A minibinder against bacterial GlcNAc-PI de-N-acetylase

The surface that this minibinder covers on bacterial GlcNAc-PI de-N-acetylase is built mostly from helices and loops. One helical stretch offers arginines interspersed with aliphatic side chains, while nearby loops present tyrosine, phenylalanine and methionine. The binder, 71 residues long, meets this surface with two helices and a C-terminal loop.

The target sequence is: MEGIDFRGKRVLVVGAHPDDNDFGAGATVAKAAGQGAEVIYLIATAGQRGSSDENMTAERLSAMRRKEQGDAANVLGVREVHFLDYVDGELVPDIRLKEQIVKFIRRYRPDFVFTMDPSFFYYKNYGMVNHSDHRAIGEATLDACYPLARDLMSFPDHAREGLNPHKVKDLLLHSFVPENANFYVDVTDTFETKIKALSLHKSQVGDMQRVEKRMRDRAEVSGRLARCRYAESFVRLQLPD

The starting binder is: MTPEEIKDLYVVLIVETHHAILEIEENHGEDPDGKEAIRLLKKLKKALSDGYMKHMQENGDDPFIFYFNSR

The predicted pose of the binder on its target:
């Protein structure tokens, strides 16, 4: 599978919570933006339940995490960050969520869509479960890309808003489980930009030295697989015409 | 061997197995012997990846925590 040339391209990155896109694809996003691509984030929730501080409120955390995501996105060169109003922990891949994603696909007409791999439910060797919101957003985005956004009869009322069918050609999924990856992006030149962006999620990254070490170790292993210093790994699906 | 040295060994083995698979796919991918070699190497790579993941977890370097952001 040939590498991606992002020049002149439009990229939509769809995640469940603030920081999802930055952890999974932040260095690739910075690379794409640096090549002049238009990168747009769509994030389903504000991560309103992501605190163990009993004095924190969902409203305050939502405001903090929206700001942190905006700051990180600016470092990465993301053009726009859009939030849907779903509740953290309650995301379901229903027809309404899929319609919202289809609207963004039809509006922004991306060449590439990035999202979370929904095929990983658990990893039995660790007793780990993939977050239900990650599975839901990944599943909904897959369906939105194929077949929903390209079908004339899917959400036909979108045409009244000038939102016409669009065929996404490339879908890239990031995953906790690296063994599924079939594609690597060389991010040697933008890995440090990713680290800077991650550090701006201050409500979430308690020990940034530990986060950096873990992300660097992962990127080095992917880099060795791809014969470069640092890489990000994906499942890449080149969708039919 | 230190835990770091064990990690490095797993990574070397995984990387070399991966590259061997790619080489055979490119040069012998349609050959029945090549297909069987790829199958065996993929099984080996999976076993090595499982061992690597377990080793990382046991030493506080769980690779999955990079994607746990539910808070």
């Amino acid at each position: 599978m040939e590498g991606i040339d992002f020049r002149g391209k439009r990229v939509l990155v769809v995640g469940a919570h603030p920081d999802d896109n930055d952890f999974g694809a932040g260095a690739t996003v910075a690379k794409a933006a640096g090549q002049g691509a238009e990168v747009i984030y769509l994030i389903a929730t504000a991560g309103q339940r992501g605190s163990s501080d009993e004095n924190m409120t969902a409203e305050r955390l939502s405001a903090m995490r929206r700001k942190e995501q905006g700051d990180a996105a600016n470092v990465l060169g993301v053009r726009e960050v859009h939030f849907l109003d779903y509740v953290d922990g309650e995301l379901v891949p229903d027809i309404r969520l899929k319609e919202q994603i289809v609207k963004f696909i039809r509006r922004y007409r991306p060449d590439f869509v990035f999202t979370m791999d929904p095929s990983f439910f658990y990893y039995k060797n660790y007793g780990m479960v993939n977050h239900s919101d990650h599975r839901a957003i990944g599943e909904a985005t897959l369906d939105a890309c194929y077949p929903l956004a390209r079908d004339l009869m899917s959400f036909p009322d979108h045409a009244r808003e000038g939102l016409n069918p669009h065929k996404v050609k490339d879908l890239l999924l990031h995953s906790f489980v690296p063994e599924n990856a079939n594609f690597y992006v060389d991010v040697t030149d933008t890995f440090e930009t990713k680290i800077k962006a991650l550090s701006l999620h201050k409500s979430q990254v308690g020990d940034m030295q530990r986060v950096e070490k873990r992300m660097r170790d992962r990127a080095e292993v992917s880099g060795r697989l791809a014969r470069c210093r640092y890489a990000e790994s994906f499942v890449r699906l080149q969708l039919p015409d | 061997m230190t835990p770091e040295e064990i990690k490095d060994l797993y990574v070397v083995l995984i990387v070399e197995t991966h590259h061997a698979i790619l080489e055979i796919e490119e040069n012998h991918g349609e050959d029945p012997d090549g297909k069987e070699a790829i199958r065996l190497l993929k099984k080996l790579k999976k076993a090595l990846s499982d061992g690597y993941m377990k080793h990382m977890q046991e030493n506080g370097d769980d690779p999955f925590i990079f994607y746990f952001n539910s808070r």

All structures and outcomes here are computed predictions, and none comes from an experiment. Each mutant is made from, and compared with, the best design so far, called the template.

Changing binder tyrosine 67 to asparagine leaves computed binding about the same. The tyrosine, in the C-terminal loop, rests against target Phe176, whereas the smaller, polar asparagine finds no lasting partner. The aromatic contact appears to contribute little in this setting, and the starting design remains the template.

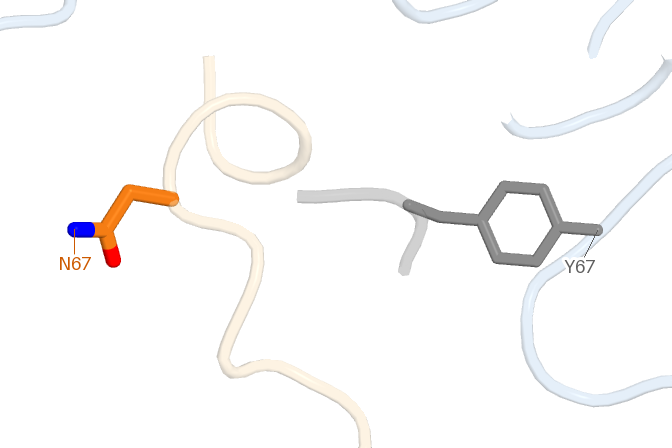
Tyrosine 67 to asparagine, with the old side chain gray and the new one orange; target residues, blue in the close-ups, are too distant to appear here. Each close-up shows one of several predicted models, with close polar atoms joined by dashes; only those that persist from model to model count as bonds in the text.

A mutant combining lysine 7 to tyrosine, histidine 19 to tryptophan and arginine 71 to tyrosine ranks lower. In the template's first helix, Lys7 forms a salt bridge with target Asp217, although it lies near target Lys213, and His19 hydrogen bonds to target Arg227 and the backbone of Leu225. Binder Arg71 only grazes the target. Replacing these polar groups with bulky rings may be costly, but the mutant cannot be placed reliably, and no single mutation can be blamed.

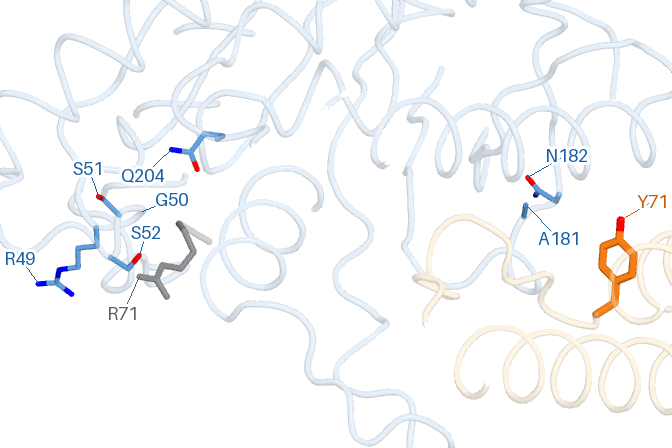
Arginine 71 to tyrosine, overlaid on the template's pose, with target residues including Arg49, Gly50 and Gln204.

With tyrosine 67 to leucine, the ranking holds steady. Leucine keeps the contact with target Phe176 and also reaches target Phe23, a reasonable environment for an aliphatic side chain. Elsewhere, binder His19 loses its hydrogen bond to target Arg227. Like asparagine before it, leucine suggests that the template does not depend on a ring here, and it is not carried forward.

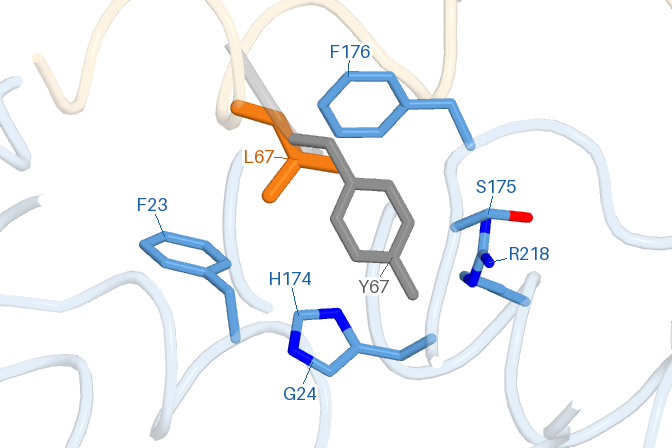
Tyrosine 67 to leucine, near target Phe23, Phe176 and Arg218.

Mutating histidine 19 to tyrosine makes no appreciable difference to computed binding. The tyrosine still hydrogen bonds to the backbone of target Leu225 and lies against Arg227, but no longer hydrogen bonds to that arginine. Binder Ser70 meanwhile gains a hydrogen bond to target Asp20. Either ring seems adequate at this position, and the template keeps histidine.

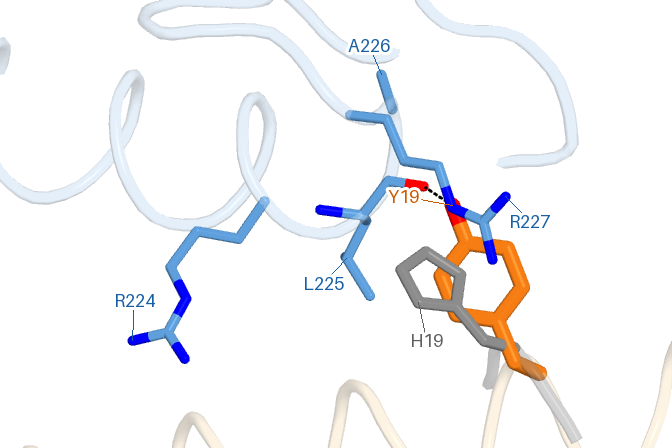
Histidine 19 to tyrosine, beside target Arg224, Leu225 and Arg227.

When isoleucine 14 to arginine is paired with arginine 71 to aspartate, computed binding goes down. Both original residues are peripheral, with Ile14 brushing target Leu225 and Arg71 brushing target Arg49 and Gly50. The mutations add a charge to the first helix and reverse one at the terminus. The resulting placement is uncertain, and such faint original contacts do not explain the loss.

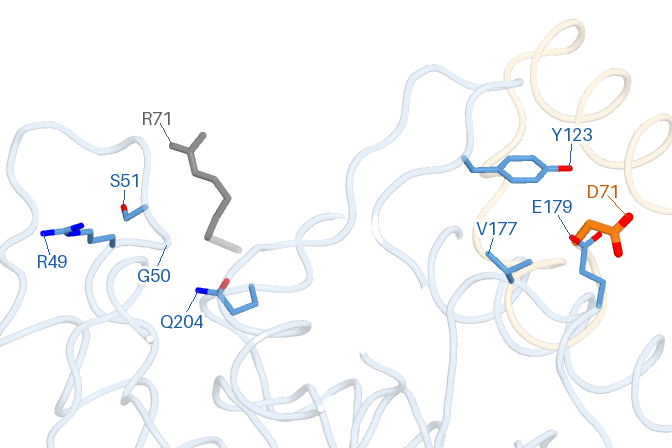
Arginine 71 to aspartate, overlaid on the template's pose, with target residues including Arg49, Gly50 and Ser51.

The triple mutant of methionine 53 to isoleucine, phenylalanine 64 to isoleucine and tyrosine 67 to isoleucine ranks below the template. Met53, in the second helix, lies against target Tyr123, Tyr126 and Pro178. In the binder loop, Phe64 meets target Tyr126, Phe176 and Val177, and Tyr67 shares that phenylalanine. Short, branched isoleucines may fit this largely aromatic patch poorly, although there is no dependable model of the complex to confirm it or to separate their effects.

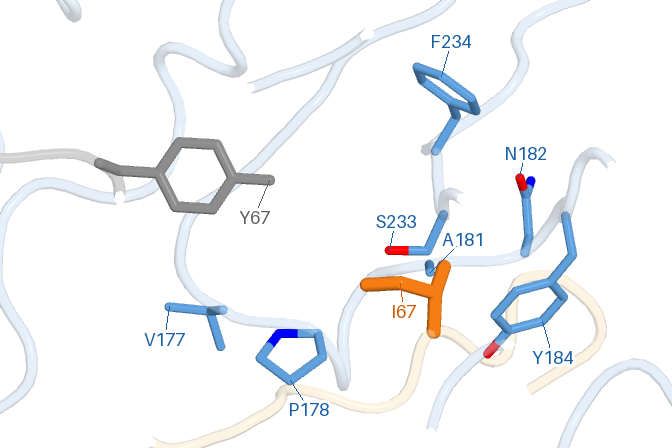
Tyrosine 67 to isoleucine, overlaid on the template's pose, near target Val177, Pro178 and Tyr184.

Valine 15 to leucine together with phenylalanine 66 to tyrosine lowers computed binding. Val15 normally sits against target Arg224 and Leu225, and binder Phe66 against target Arg214, Met215 and Arg218. Both mutations enlarge a side chain already in contact, so crowding is a possible cause, as is a poorly accommodated hydroxyl. The mutant's own contacts cannot be assigned with confidence, and the template stands.

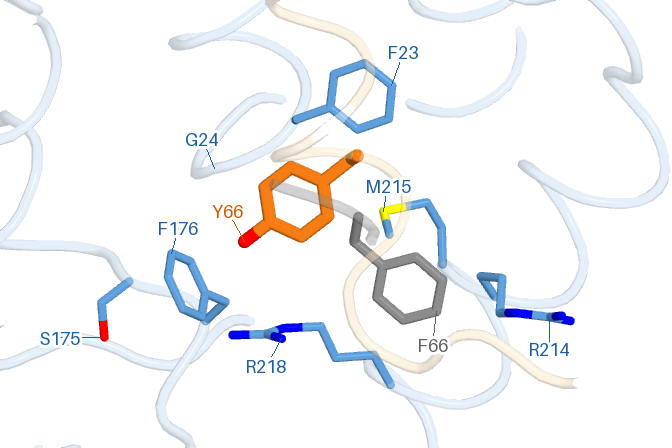
Phenylalanine 66 to tyrosine, among target Phe23, Arg214, Met215 and Arg218.

A mutant carrying phenylalanine 64 to leucine and serine 70 to tyrosine ranks level with the template. Leucine retains target Tyr126 and Phe176 as neighbors and trades Val177 for Pro178. The serine has only glancing contacts, while its replacement leans on target Phe23. Leucine may be an adequate hydrophobic substitute, or the new tyrosine contact may offset a loss. Neither is retained.

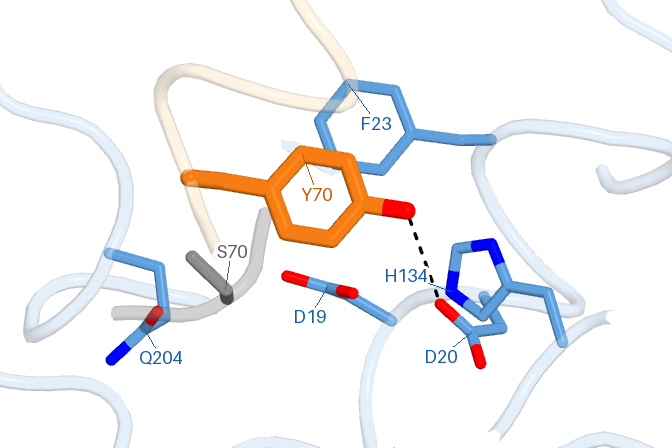
Serine 70 to tyrosine, near target Asp20, Phe23 and His134.

Computed binding is essentially unchanged by glutamine 57 to lysine. The glutamine, in the second helix, lies along target Tyr126, while the lysine hydrogen bonds to that residue's backbone. This looks like an even exchange of packing for a polar contact, and glutamine stays.

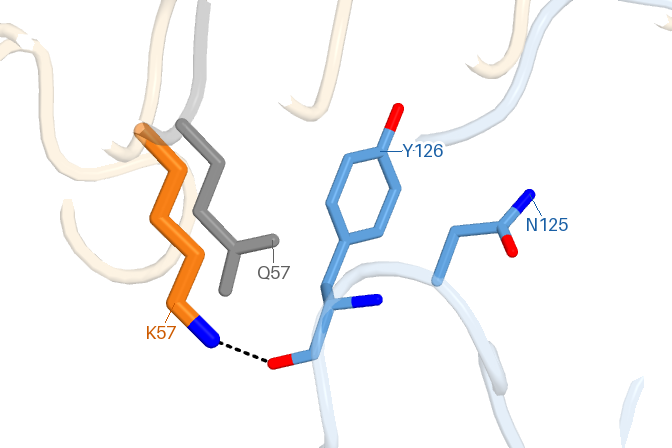
Glutamine 57 to lysine, beside target Asn125 and Tyr126.

Arginine 71 to lysine leaves the ranking where it is. Both residues skim target Arg49 and Gly50, and lysine also comes just within reach of target Ser51 and Asp88. The hydrogen bond from binder His19 to target Arg227 disappears without evident cost. This loosely engaged terminus seems to accept either positive side chain, and the template is unaltered.

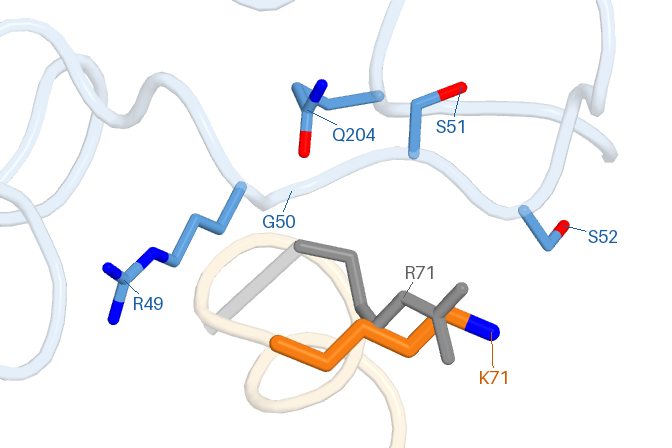
Arginine 71 to lysine, near target Arg49, Gly50 and Ser51.

Shortening isoleucine 14 to valine yields about the same rank. Isoleucine makes only marginal contact with target Leu225, so removing a methylene group plausibly costs little. The mutant's position on the target is uncertain, however, which makes that reading tentative. Isoleucine is kept.

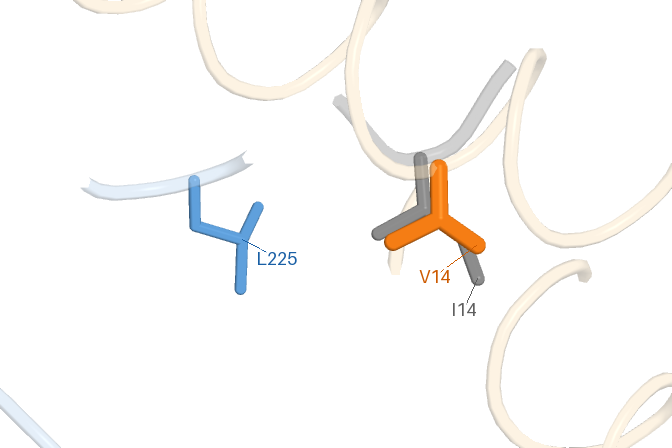
Isoleucine 14 to valine, with target Leu225.

On changing tyrosine 52 to lysine, computed binding goes up sharply. The tyrosine, in the second helix, scarcely reaches target Val221, whereas the lysine forms a salt bridge with target Glu179. Other binder residues gather around this glutamate: Ile14 packs against it, Ser49 hydrogen bonds to it, and Lys45 hydrogen bonds to its backbone. Binder Asp50 also no longer holds a like charge close to it.

The likely explanation is that an acidic group which faces repulsion in the starting design now has a complementary charge and polar partners. That apparently outweighs the loss of the hydrogen bond from binder His19 to target Arg227 and of the packing of binder Met53 against target Tyr126. This mutant becomes the template.

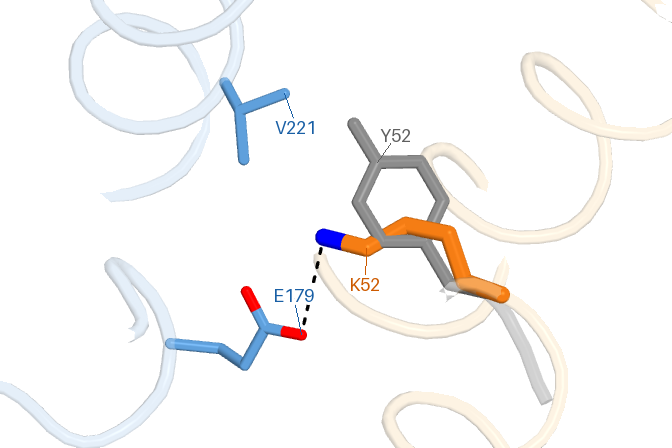
Tyrosine 52 to lysine, with target Glu179 and Val221.

Aspartate 62 to tyrosine ranks far lower than this template. The loop aspartate sits at the fringe of target Tyr126, Arg210 and Arg214. The tyrosine makes a backbone hydrogen bond to Arg214, and binder Met53 regains target Tyr126, but binder Ile14 and Ser49 lose their interactions with target Glu179, and binder Phe64 parts from target Phe120. The aspartate may offer longer-range attraction to the arginines, or the large ring may shift the binder as a whole. The mutation is dropped.

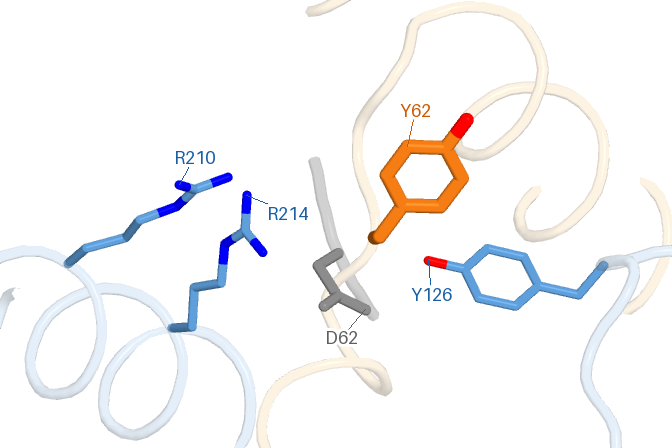
Aspartate 62 to tyrosine, near target Tyr126, Arg210 and Arg214.

Combining aspartate 8 to glutamate with phenylalanine 66 to glycine raises computed binding. In the first helix, aspartate hardly reaches target Arg224, while the longer glutamate forms a salt bridge with it. Glycine gives up the phenylalanine's contacts, which in this template are with target Phe23 and Arg218, and binder Arg71 gains a salt bridge to target Asp88. Better charge pairing and a more flexible loop could both contribute, but neither mutation is tested alone. Both pass into the template.

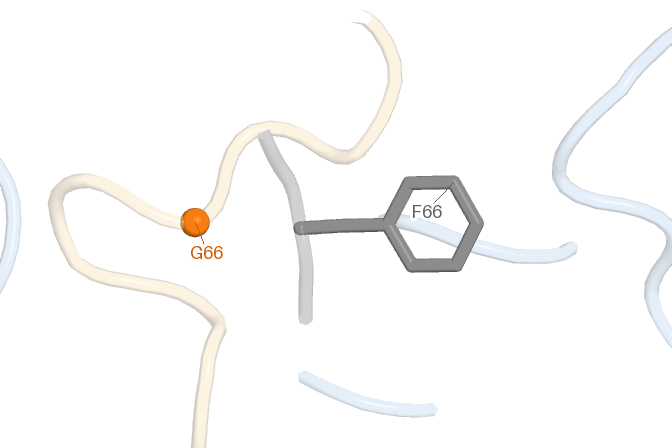
Phenylalanine 66 to glycine, with no target residue near enough to be drawn.

With valine 15 to alanine and lysine 54 to glycine, computed binding goes down. Alanine still touches target Arg224 but loses Leu225, and glycine lacks the lysine's backbone-to-backbone hydrogen bond with target Asn125. Binder His19 and Ser49 also lose hydrogen bonds, to the backbone of target Arg224 and to target Glu179 respectively. New contacts, including a hydrogen bond from binder Asp62 to target Tyr126, evidently do not compensate. Thinner packing or a helix loosened by glycine could be responsible, and neither mutation is kept.

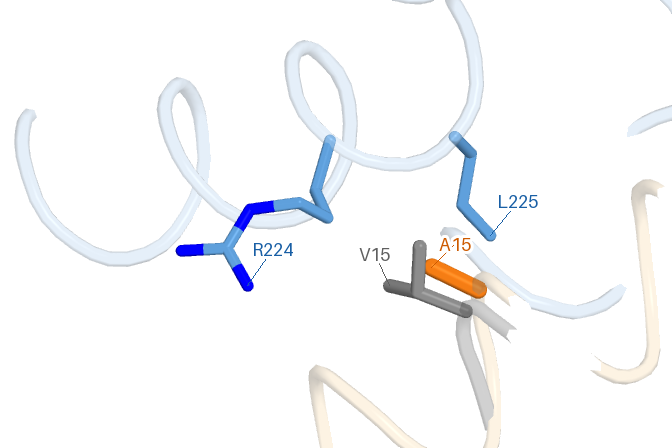
Valine 15 to alanine, facing target Arg224 and Leu225.

The combination of methionine 53 to tyrosine, glycine 60 to aspartate and phenylalanine 68 to alanine ranks higher. Tyrosine brings a broad ring to the same target residues that methionine touches in this template, Tyr123, Asn125 and Val177. Aspartate loses glycine's backbone hydrogen bond to target Arg214 but leaves a negative charge nearby. Alanine settles against target Met128, whereas the phenylalanine has no stable partner in the template. In addition, binder Asp62 gains a backbone hydrogen bond to target Tyr126, and binder Tyr67 meets target Arg218. The loop may be seating more closely, though the credit cannot be divided, and all three mutations are kept.

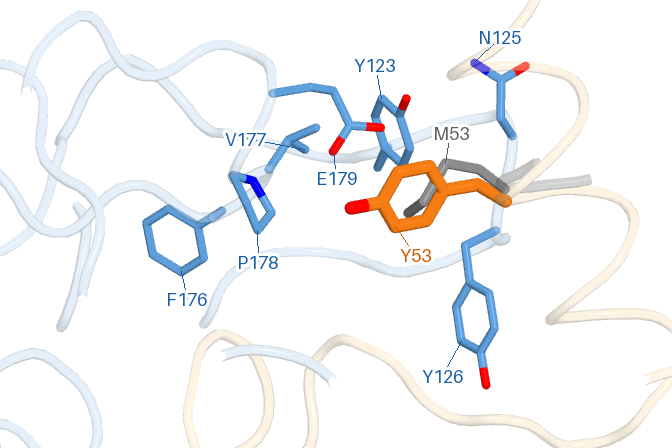
Methionine 53 to tyrosine, among target Tyr123, Asn125, Tyr126 and Val177.

This mutant is the best design overall, ranking far above the start with a confidently predicted interface. It differs from the starting binder by Glu8, Lys52, Tyr53, Asp60, Gly66 and Ala68.

Its sequence is: MTPEEIKELYVVLIVETHHAILEIEENHGEDPDGKEAIRLLKKLKKALSDGKYKHMQENDDDPFIGYANSR

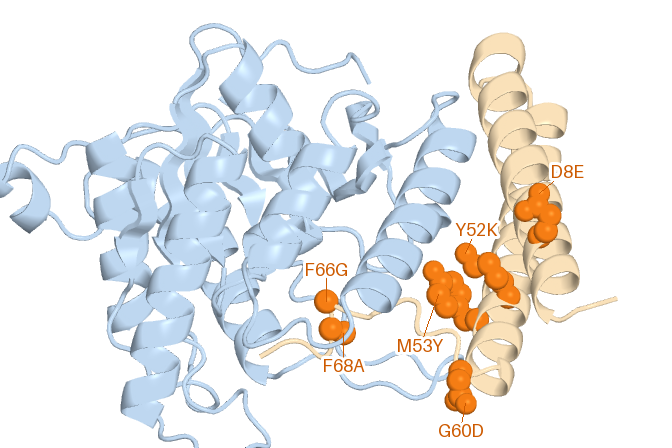
The whole final complex, with the target pale blue, the binder pale orange and the side chains that differ from the start as orange spheres.

The predictions favor, most clearly, a lysine at binder position 52 that pairs with target Glu179, supported by binder Ile14, Lys45 and Ser49. Along the first helix, the preferred design matches charges, with Lys7 facing target Asp217 and Glu8 facing target Arg224, and sets Val15 against target Leu225. Binder Tyr53 and Phe64 supply large hydrophobic groups to the patch around target Tyr123, Phe176 and Val177. In the binder loop, Asp61 pairs with target Arg214, and small residues at 66 and 68 accompany higher ranks, though only in combination with other mutations. Binder positions 19, 57, 67 and 71 tolerate the single substitutions tried in the starting design, but Tyr67 and Arg71 are more engaged in the final one.

The predictions most strongly disfavor replacing binder Asp62 with tyrosine. With less certainty, because the mutations come in groups, they also argue against resizing Val15, putting glycine in the second helix, and covering the target's aromatic patch with isoleucines.